User: The target is an XRE-family helix-turn-helix transcriptional regulator from Streptomyces, possibly just one domain of it: MKMRAARRTARLTQQQLADRIECEVKSISRWENGYRAPDLNDLIRIADALGVPLADLVRDPAAGAGDPPAAGR

The starting binder is this nanobody: QVQLQESGGGLVQAGSSLRLACAATGSDVLPPYMGWYRQAPGKQRGMVAIINVFGSTNYADSVKGRFTISRDNAKNTVYLQMNSLKPEDTATYYCHAQENLYRRGELVKYDYWGQGTQVTVSS

Predicted starting complex, target first:
Amino acid sequence: MKMRAARRTARLTQQQLADRIECEVKSISRWENGYRAPDLNDLIRIADALGVPLADLVRDPAAGAGDPPAAGR
Amino acid sequence: QVQLQESGGGLVQAGSSLRLACAATGSDVLPPYMGWYRQAPGKQRGMVAIINVFGSTNYADSVKGRFTISRDNAKNTVYLQMNSLKPEDTATYYCHAQENLYRRGELVKYDYWGQGTQVTVSS
Repeated sequence: MKMRAARRTARLTQQQLADRIECEVKSISRWENGYRAPDLNDLIRIADALGVPLADLVRDPAAGAGDPPAAGR
Repeated sequence: QVQLQESGGGLVQAGSSLRLACAATGSDVLPPYMGWYRQAPGKQRGMVAIINVFGSTNYADSVKGRFTISRDNAKNTVYLQMNSLKPEDTATYYCHAQENLYRRGELVKYDYWGQGTQVTVSS
């Protein structure tokens, strides 16, 4: 599940998420629209505020056809 | 401030089922983690089941295969379906929620607890 979807699932506005991770709301908007990539620290803060493993924010939820099974975790 | 209200406890015979519910109020935001803990007389409070907003779950070994936690984000409510109940499941069941946020660069975790609902399973 991507960052926008995860934020909306938690019922957070962009402003509310920005407040929880202490960043500018413009950063959230730019990350969700693809104008800027969040760095690792930003992703960690997002994962903490949403209460989810970091991998769930960045991982494609479906493995491609023919790929070996993902390592468990 | 999140407030949690449990319901659905009671007295049942071994082998029966119960469904607990916990409604979260006082916030429009869904808590990142919700779950159920239980405490039997003379024991410490222990985790039973946890669920996040994405539906990922974790269970105590003693309830795997018998209990199912689920979450209705629209109602901000978490459920515990308890099947094949045993006398050993007798306890007060507490709803738990956790919120995380950063303040002054540091992660702060807030824990919220319900008042508890009694589940008694007789032989």

Where do they meet?

Advisor: Every structure and binding effect here is computed rather than measured. Residues are numbered sequentially along each chain, without an antibody scheme.

The site is mostly helical. The binder's CDR1 lies against target A10, R11, L12, L50 and G51, while CDR2 meets A6, T9 and V52. CDR3 covers a more charged patch formed by target R20, I21, E22, R45 and D48. The framework backbone also hydrogen-bonds to target R11.

User: What does V29T do in the binder's CDR1?

Advisor: It is predicted to be harmless, with no real gain, so the starting design stays. Binder V29 rests against target L12. Threonine, similarly shaped, keeps that contact and adds a hydrogen bond to target R20. The new bond may only repay the cost of taking its hydroxyl out of water.

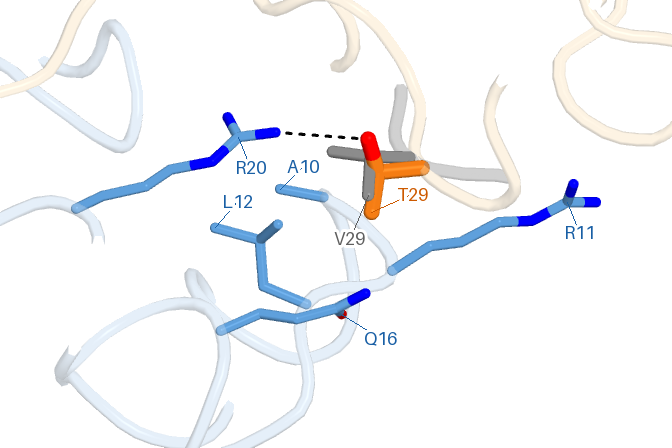
V29T is shown near target L12 and R20, with the old side chain gray, the new one orange and target residues blue. Throughout, dashed lines are the polar contacts of just the one model drawn; the text follows the consensus of the predictions, so the two can differ.

User: What about N100H with Y102V in CDR3?

Advisor: That design scores far below the start and is dropped. Binder N100 originally hydrogen-bonds to the backbone of target D48. Binder Y102 lies against target I21, E22, R45 and D48, hydrogen-bonds to D48 and pairs backbones with R20. After the changes, the binder cannot be placed reliably. Losing the broad ring is a plausible cause, but the histidine may contribute too.

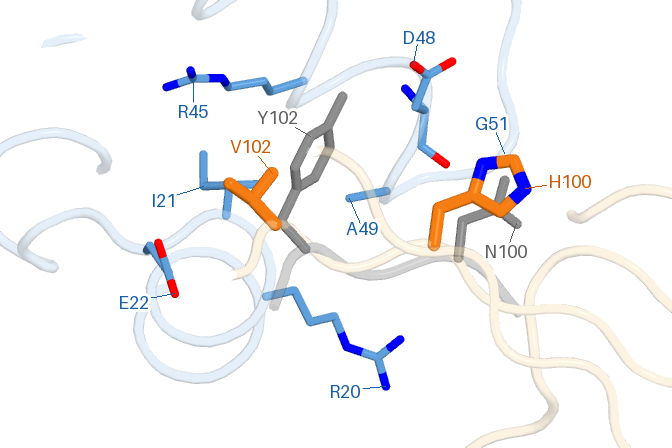
N100H and Y102V appear with target R20, I21, E22, R45 and D48.

User: And N100A with L101M?

Advisor: The pair is predicted to be helpful, making this the best design so far. Binder A100 gives up the hydrogen bond to target D48 and only grazes D48 and A49. Binder M101 leans on target R20, as leucine did. Flexible methionine may fit the arginine better, or alanine may ease the loop's fit, but neither change can be credited alone.

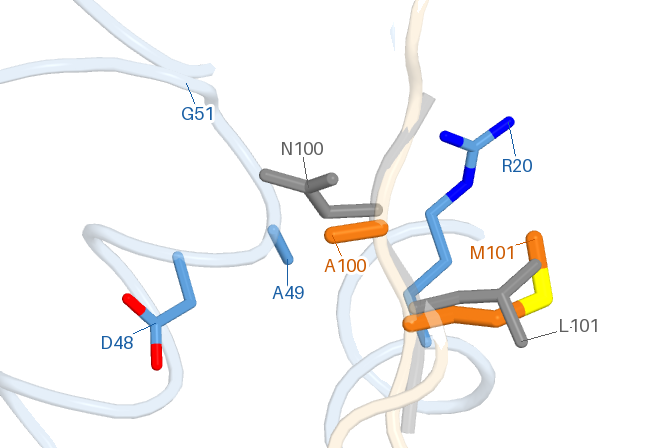
N100A and L101M appear with target R20, D48 and A49.

User: How does L30F fare on that background?

Advisor: The calculation favors it, and it joins A100 and M101 in the best design so far. Binder L30 touched the target at the start but has no stable contact after the CDR3 changes. F30 restores the backbone hydrogen bond to target A10 and the contact with A10 and R11.

In CDR2, binder V53 gains target A6, and F54 gains K2 and D56 while leaving T9. Binder Y33 loosens from target G51. The larger ring may settle CDR1 in a way that also reseats CDR2.

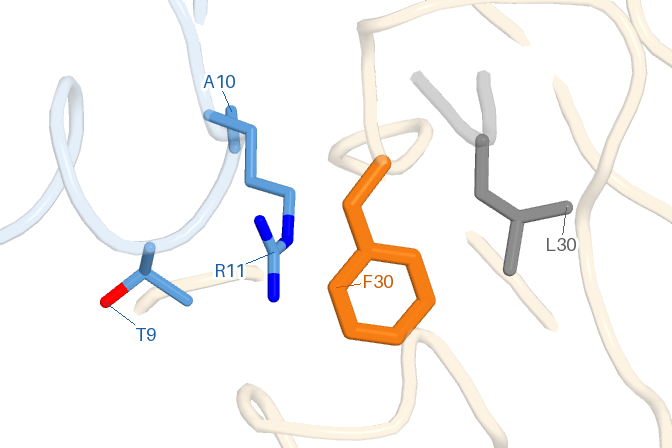
L30F is drawn beside target T9, A10 and R11.

User: What happens with M101H?

Advisor: It scores below the best design so far, so methionine stays. Histidine keeps the contact with target R20 and adds a hydrogen bond to it. A pliable, nonpolar chain may suit the arginine's hydrocarbon stem better than a polar ring does.

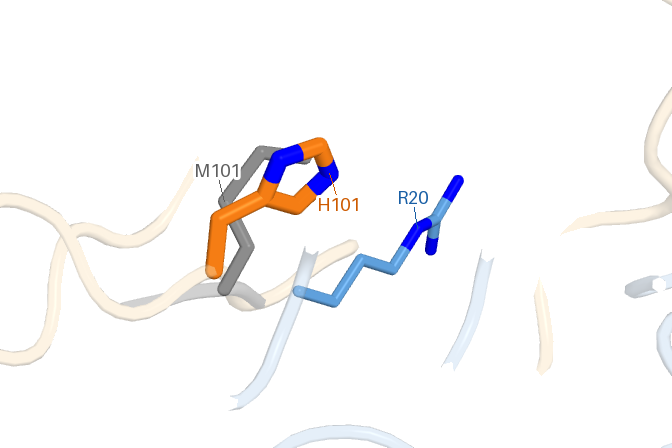
M101H is shown next to target R20.

User: And E99Y, nearby in CDR3?

Advisor: This change is predicted to be very damaging and is not kept. In the best design so far, binder E99 forms a salt bridge with target R20. Tyrosine has no charge to offer, and it meets target G51 instead, with the binder in a different pose. The salt bridge probably helps set the orientation.

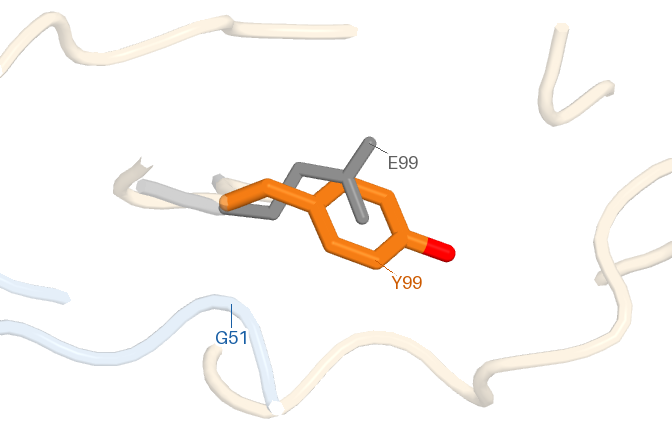
E99Y is shown near target G51, with the old binder laid onto the new pose.

User: What does M101Y give?

Advisor: By the model, that design is less likely to bind, and M101 remains. Like histidine, tyrosine lies against target R20 and adds a hydrogen bond that methionine lacks. Both results suggest that such a bond does not make up for replacing a flexible chain with a rigid ring.

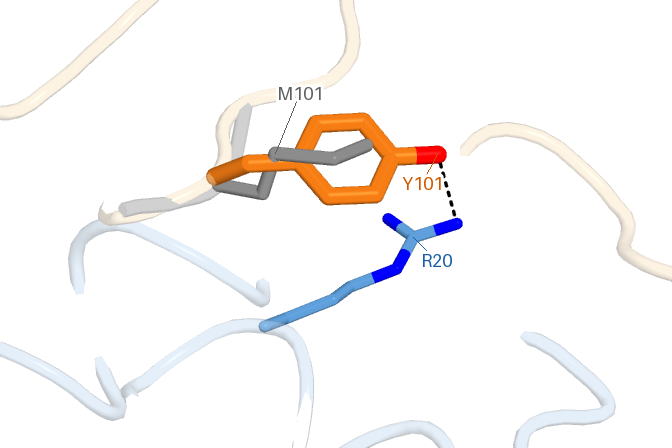
M101Y is drawn with target R20.

User: And M101G?

Advisor: It is strongly disfavored by the calculation and is discarded. Where methionine rests on target R20, glycine hardly reaches it. Removing the side chain takes away contact surface and may also make CDR3 too floppy.

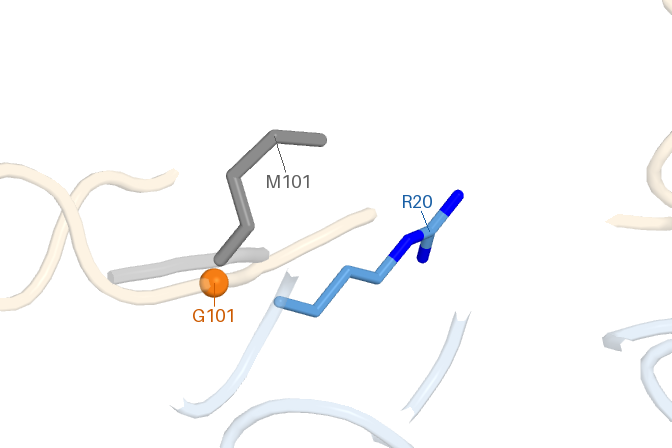
M101G appears beside target R20.

User: How about F54L in CDR2?

Advisor: It is predicted to be tolerated, scoring about level, so F54 stays. The phenylalanine sits among target K2, A6, V52, D56 and L57, and leucine reaches all but L57. A somewhat smaller hydrophobic side chain seems sufficient for this patch.

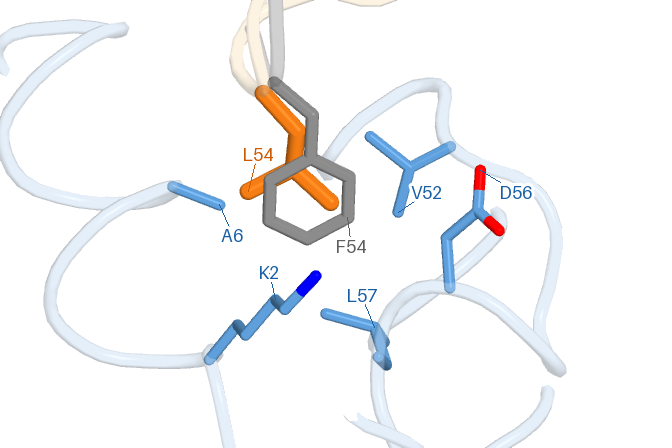
F54L is shown among target K2, A6, V52, D56 and L57.

User: What does L107F do in CDR3?

Advisor: The design falls far below the best so far and is set aside. Binder L107 rests against target D48, whereas phenylalanine leaves the complex with no dependable pose. The ring may be too bulky, though there are no reliable new contacts to confirm that.

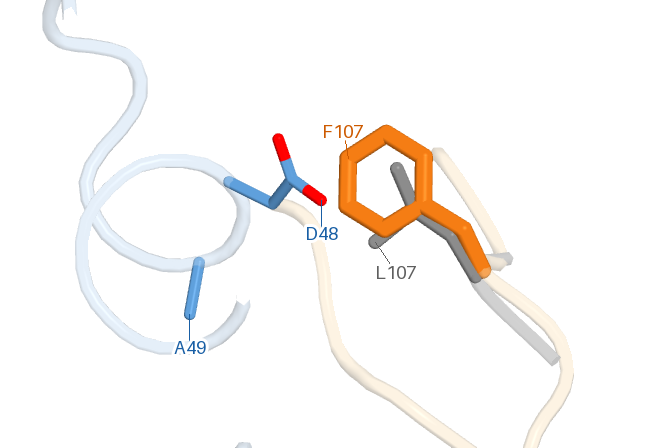
L107F is drawn near target D48 and A49.

User: Back in CDR1, what about V29A?

Advisor: The prediction is essentially unchanged, and V29 is retained. Alanine still touches target L12. Together with the threonine result, this suggests that several small side chains can serve here.

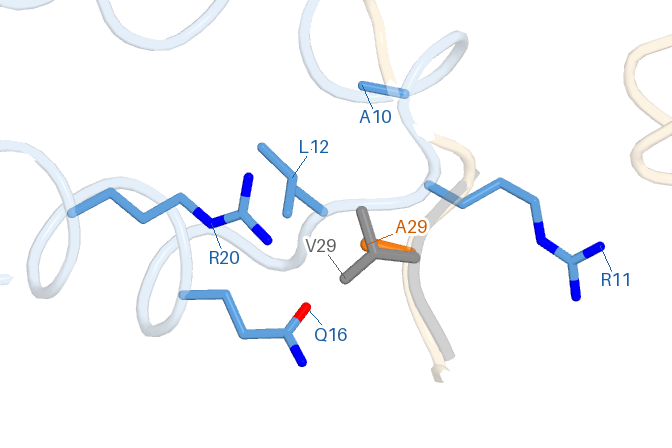
V29A appears with target A10, R11, L12, Q16 and R20.

User: And N52D in CDR2?

Advisor: It is predicted to be very harmful, so asparagine stays. Binder N52 lies against target V52, while the aspartate meets target A65 in a shifted pose. Binder P32, V53 and N73 pick up contacts with target G51, V52 and T9, respectively, without rescuing the design. Since the side chain's shape hardly changes, the likely problem is a negative charge beside a nonpolar surface.

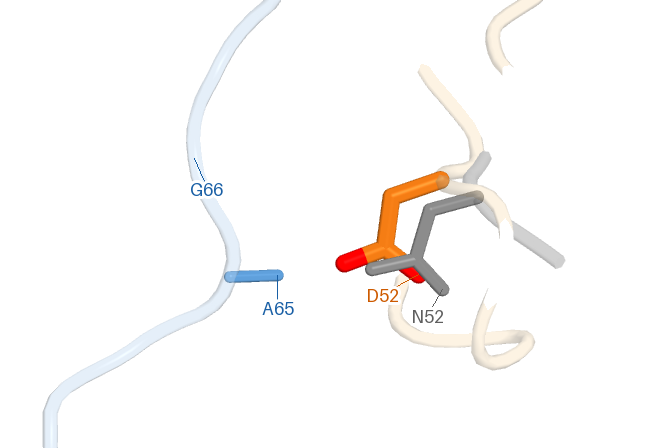
N52D is shown near target A65 and G66, with the old binder laid onto the new pose.

User: What happens with Y102D?

Advisor: By the model, this design is much less likely to bind, and it is dropped. Tyrosine spans target I21, E22, R45 and D48, but with aspartate no trustworthy placement emerges. Aspartate is probably too short to cover that surface, and target E22 and D48 may repel it.

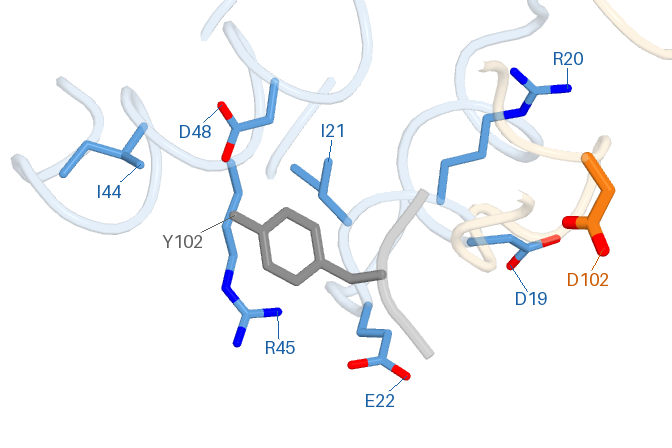
Y102D is laid onto the earlier design's pose, near target R20, I21, E22, R45 and D48.

User: How does L107V do?

Advisor: It scores far below the best design so far, which keeps its leucine. The shorter valine only brushes target D48, and binder F30 loses its contact with target R11. With phenylalanine also disfavored, this position appears to need leucine's particular reach and shape.

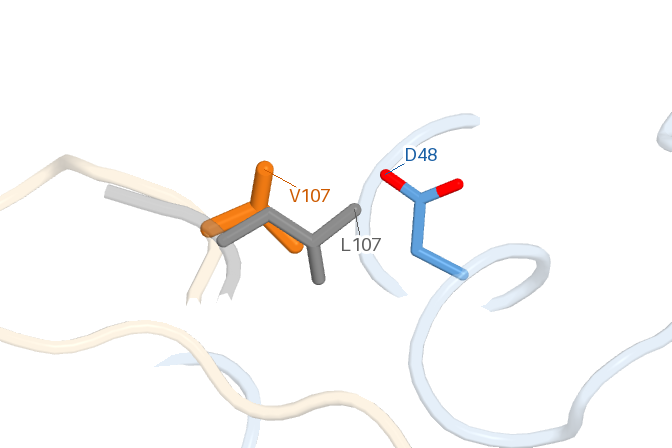
L107V is drawn beside target D48.

User: What about Y33A in CDR1?

Advisor: This change is predicted to be advantageous and is carried into the best design so far. Binder Y33 hydrogen-bonded to the backbone of target G51 at the start, but by now it only skims that residue. Alanine makes no lasting target contact. The contacts do not explain the gain, though removing an underused ring might let neighboring residues settle.

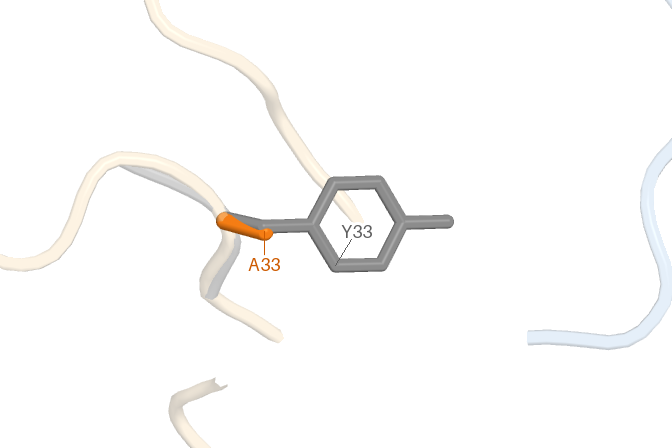
Y33A is shown with the old binder laid onto the new pose and no target residue close enough to draw.

User: And R104N in CDR3?

Advisor: It is predicted to be harmless but no better, so R104 stays. Either residue hydrogen-bonds to target E22 through its own backbone, which probably explains why the side chain matters little. Binder F30 also gains some contact with target A10, without a clear benefit.

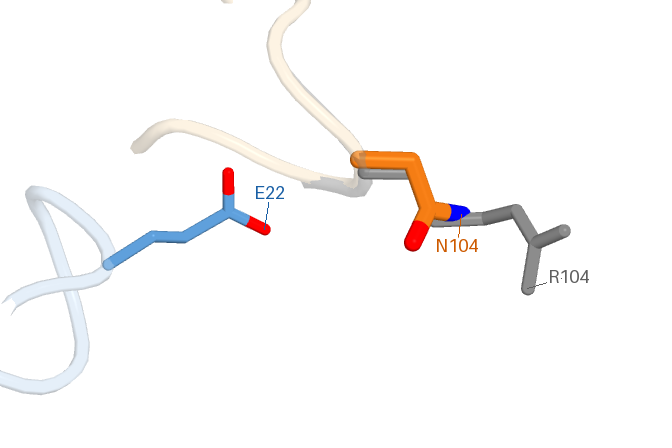
R104N appears next to target E22.

User: What do N52Y and Y102F do together?

Advisor: The calculation strongly disfavors the pair, and neither is kept. Binder Y52 trades asparagine's contact with target V52 for a glancing one with G51. Binder F102 preserves the ring contacts and the backbone bond to target R20 but, lacking the hydroxyl, loses the hydrogen bond to D48.

Elsewhere, binder V53 gains target V52, F54 exchanges target L57 for A5, and binder A74 loses its bond to target R11. Crowding at position 52, the missing hydroxyl or both could be responsible.

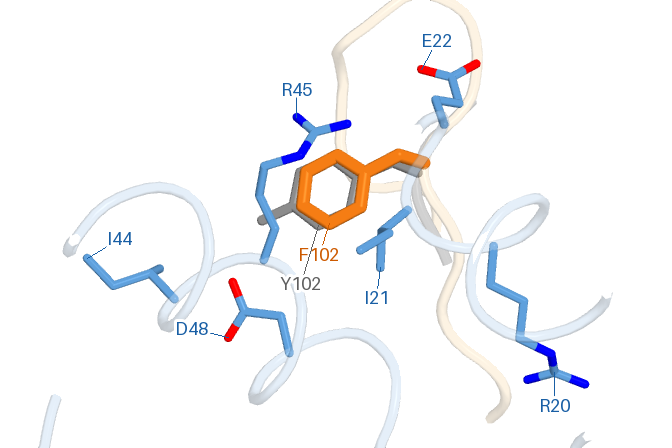
Y102F is shown with target R20, I21, E22, R45 and D48.

User: Which design comes out best overall?

Advisor: The one carrying L30F, Y33A, N100A and L101M: QVQLQESGGGLVQAGSSLRLACAATGSDVFPPAMGWYRQAPGKQRGMVAIINVFGSTNYADSVKGRFTISRDNAKNTVYLQMNSLKPEDTATYYCHAQEAMYRRGELVKYDYWGQGTQVTVSS

It scores far above the start, and its predicted interface is moderately confident.

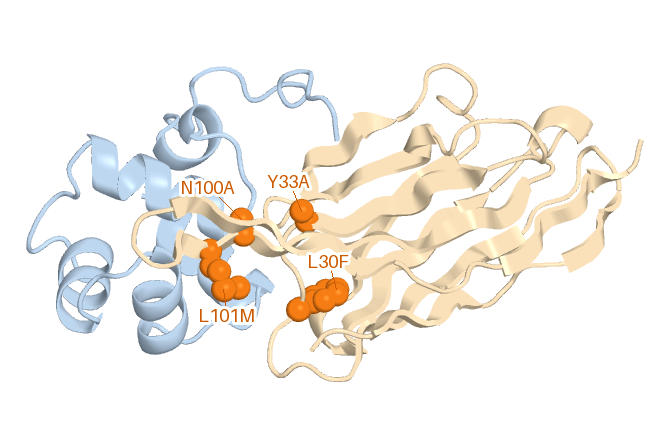
The whole complex is shown with the target pale blue, the binder pale orange and the side chains that differ from the start as orange spheres.

User: What does this target want from a binder?

Advisor: The predictions favor a CDR3 fitted closely around target R20 and D48. That means an acidic binder E99 paired with R20, a flexible, nonpolar M101 alongside it, and leucine at 107 against D48. Binder Y102 spans the patch with its ring and hydrogen-bonds to D48, though the hydroxyl's own value is not isolated. Alanine at 100 is favored in combination with M101.

In the binder's other loops, the predictions favor phenylalanine at 30 by target A10 and R11, a small residue at 33, neutral asparagine at 52 and a sizable hydrophobic side chain at 54. Binder positions 29 and 104 accept the alternatives tried. Backbone hydrogen bonds from binder 73 and 74 to target R11, and from 104 and 105 to target E22, round out the modelled interface.

The calculations argue against aspartate at binder 52 or 102, tyrosine at 99, polar rings or glycine at 101, and valine or phenylalanine at 107. An added hydrogen bond to target R20 is not enough to justify a change, since it brings no predicted gain from either position 29 or 101.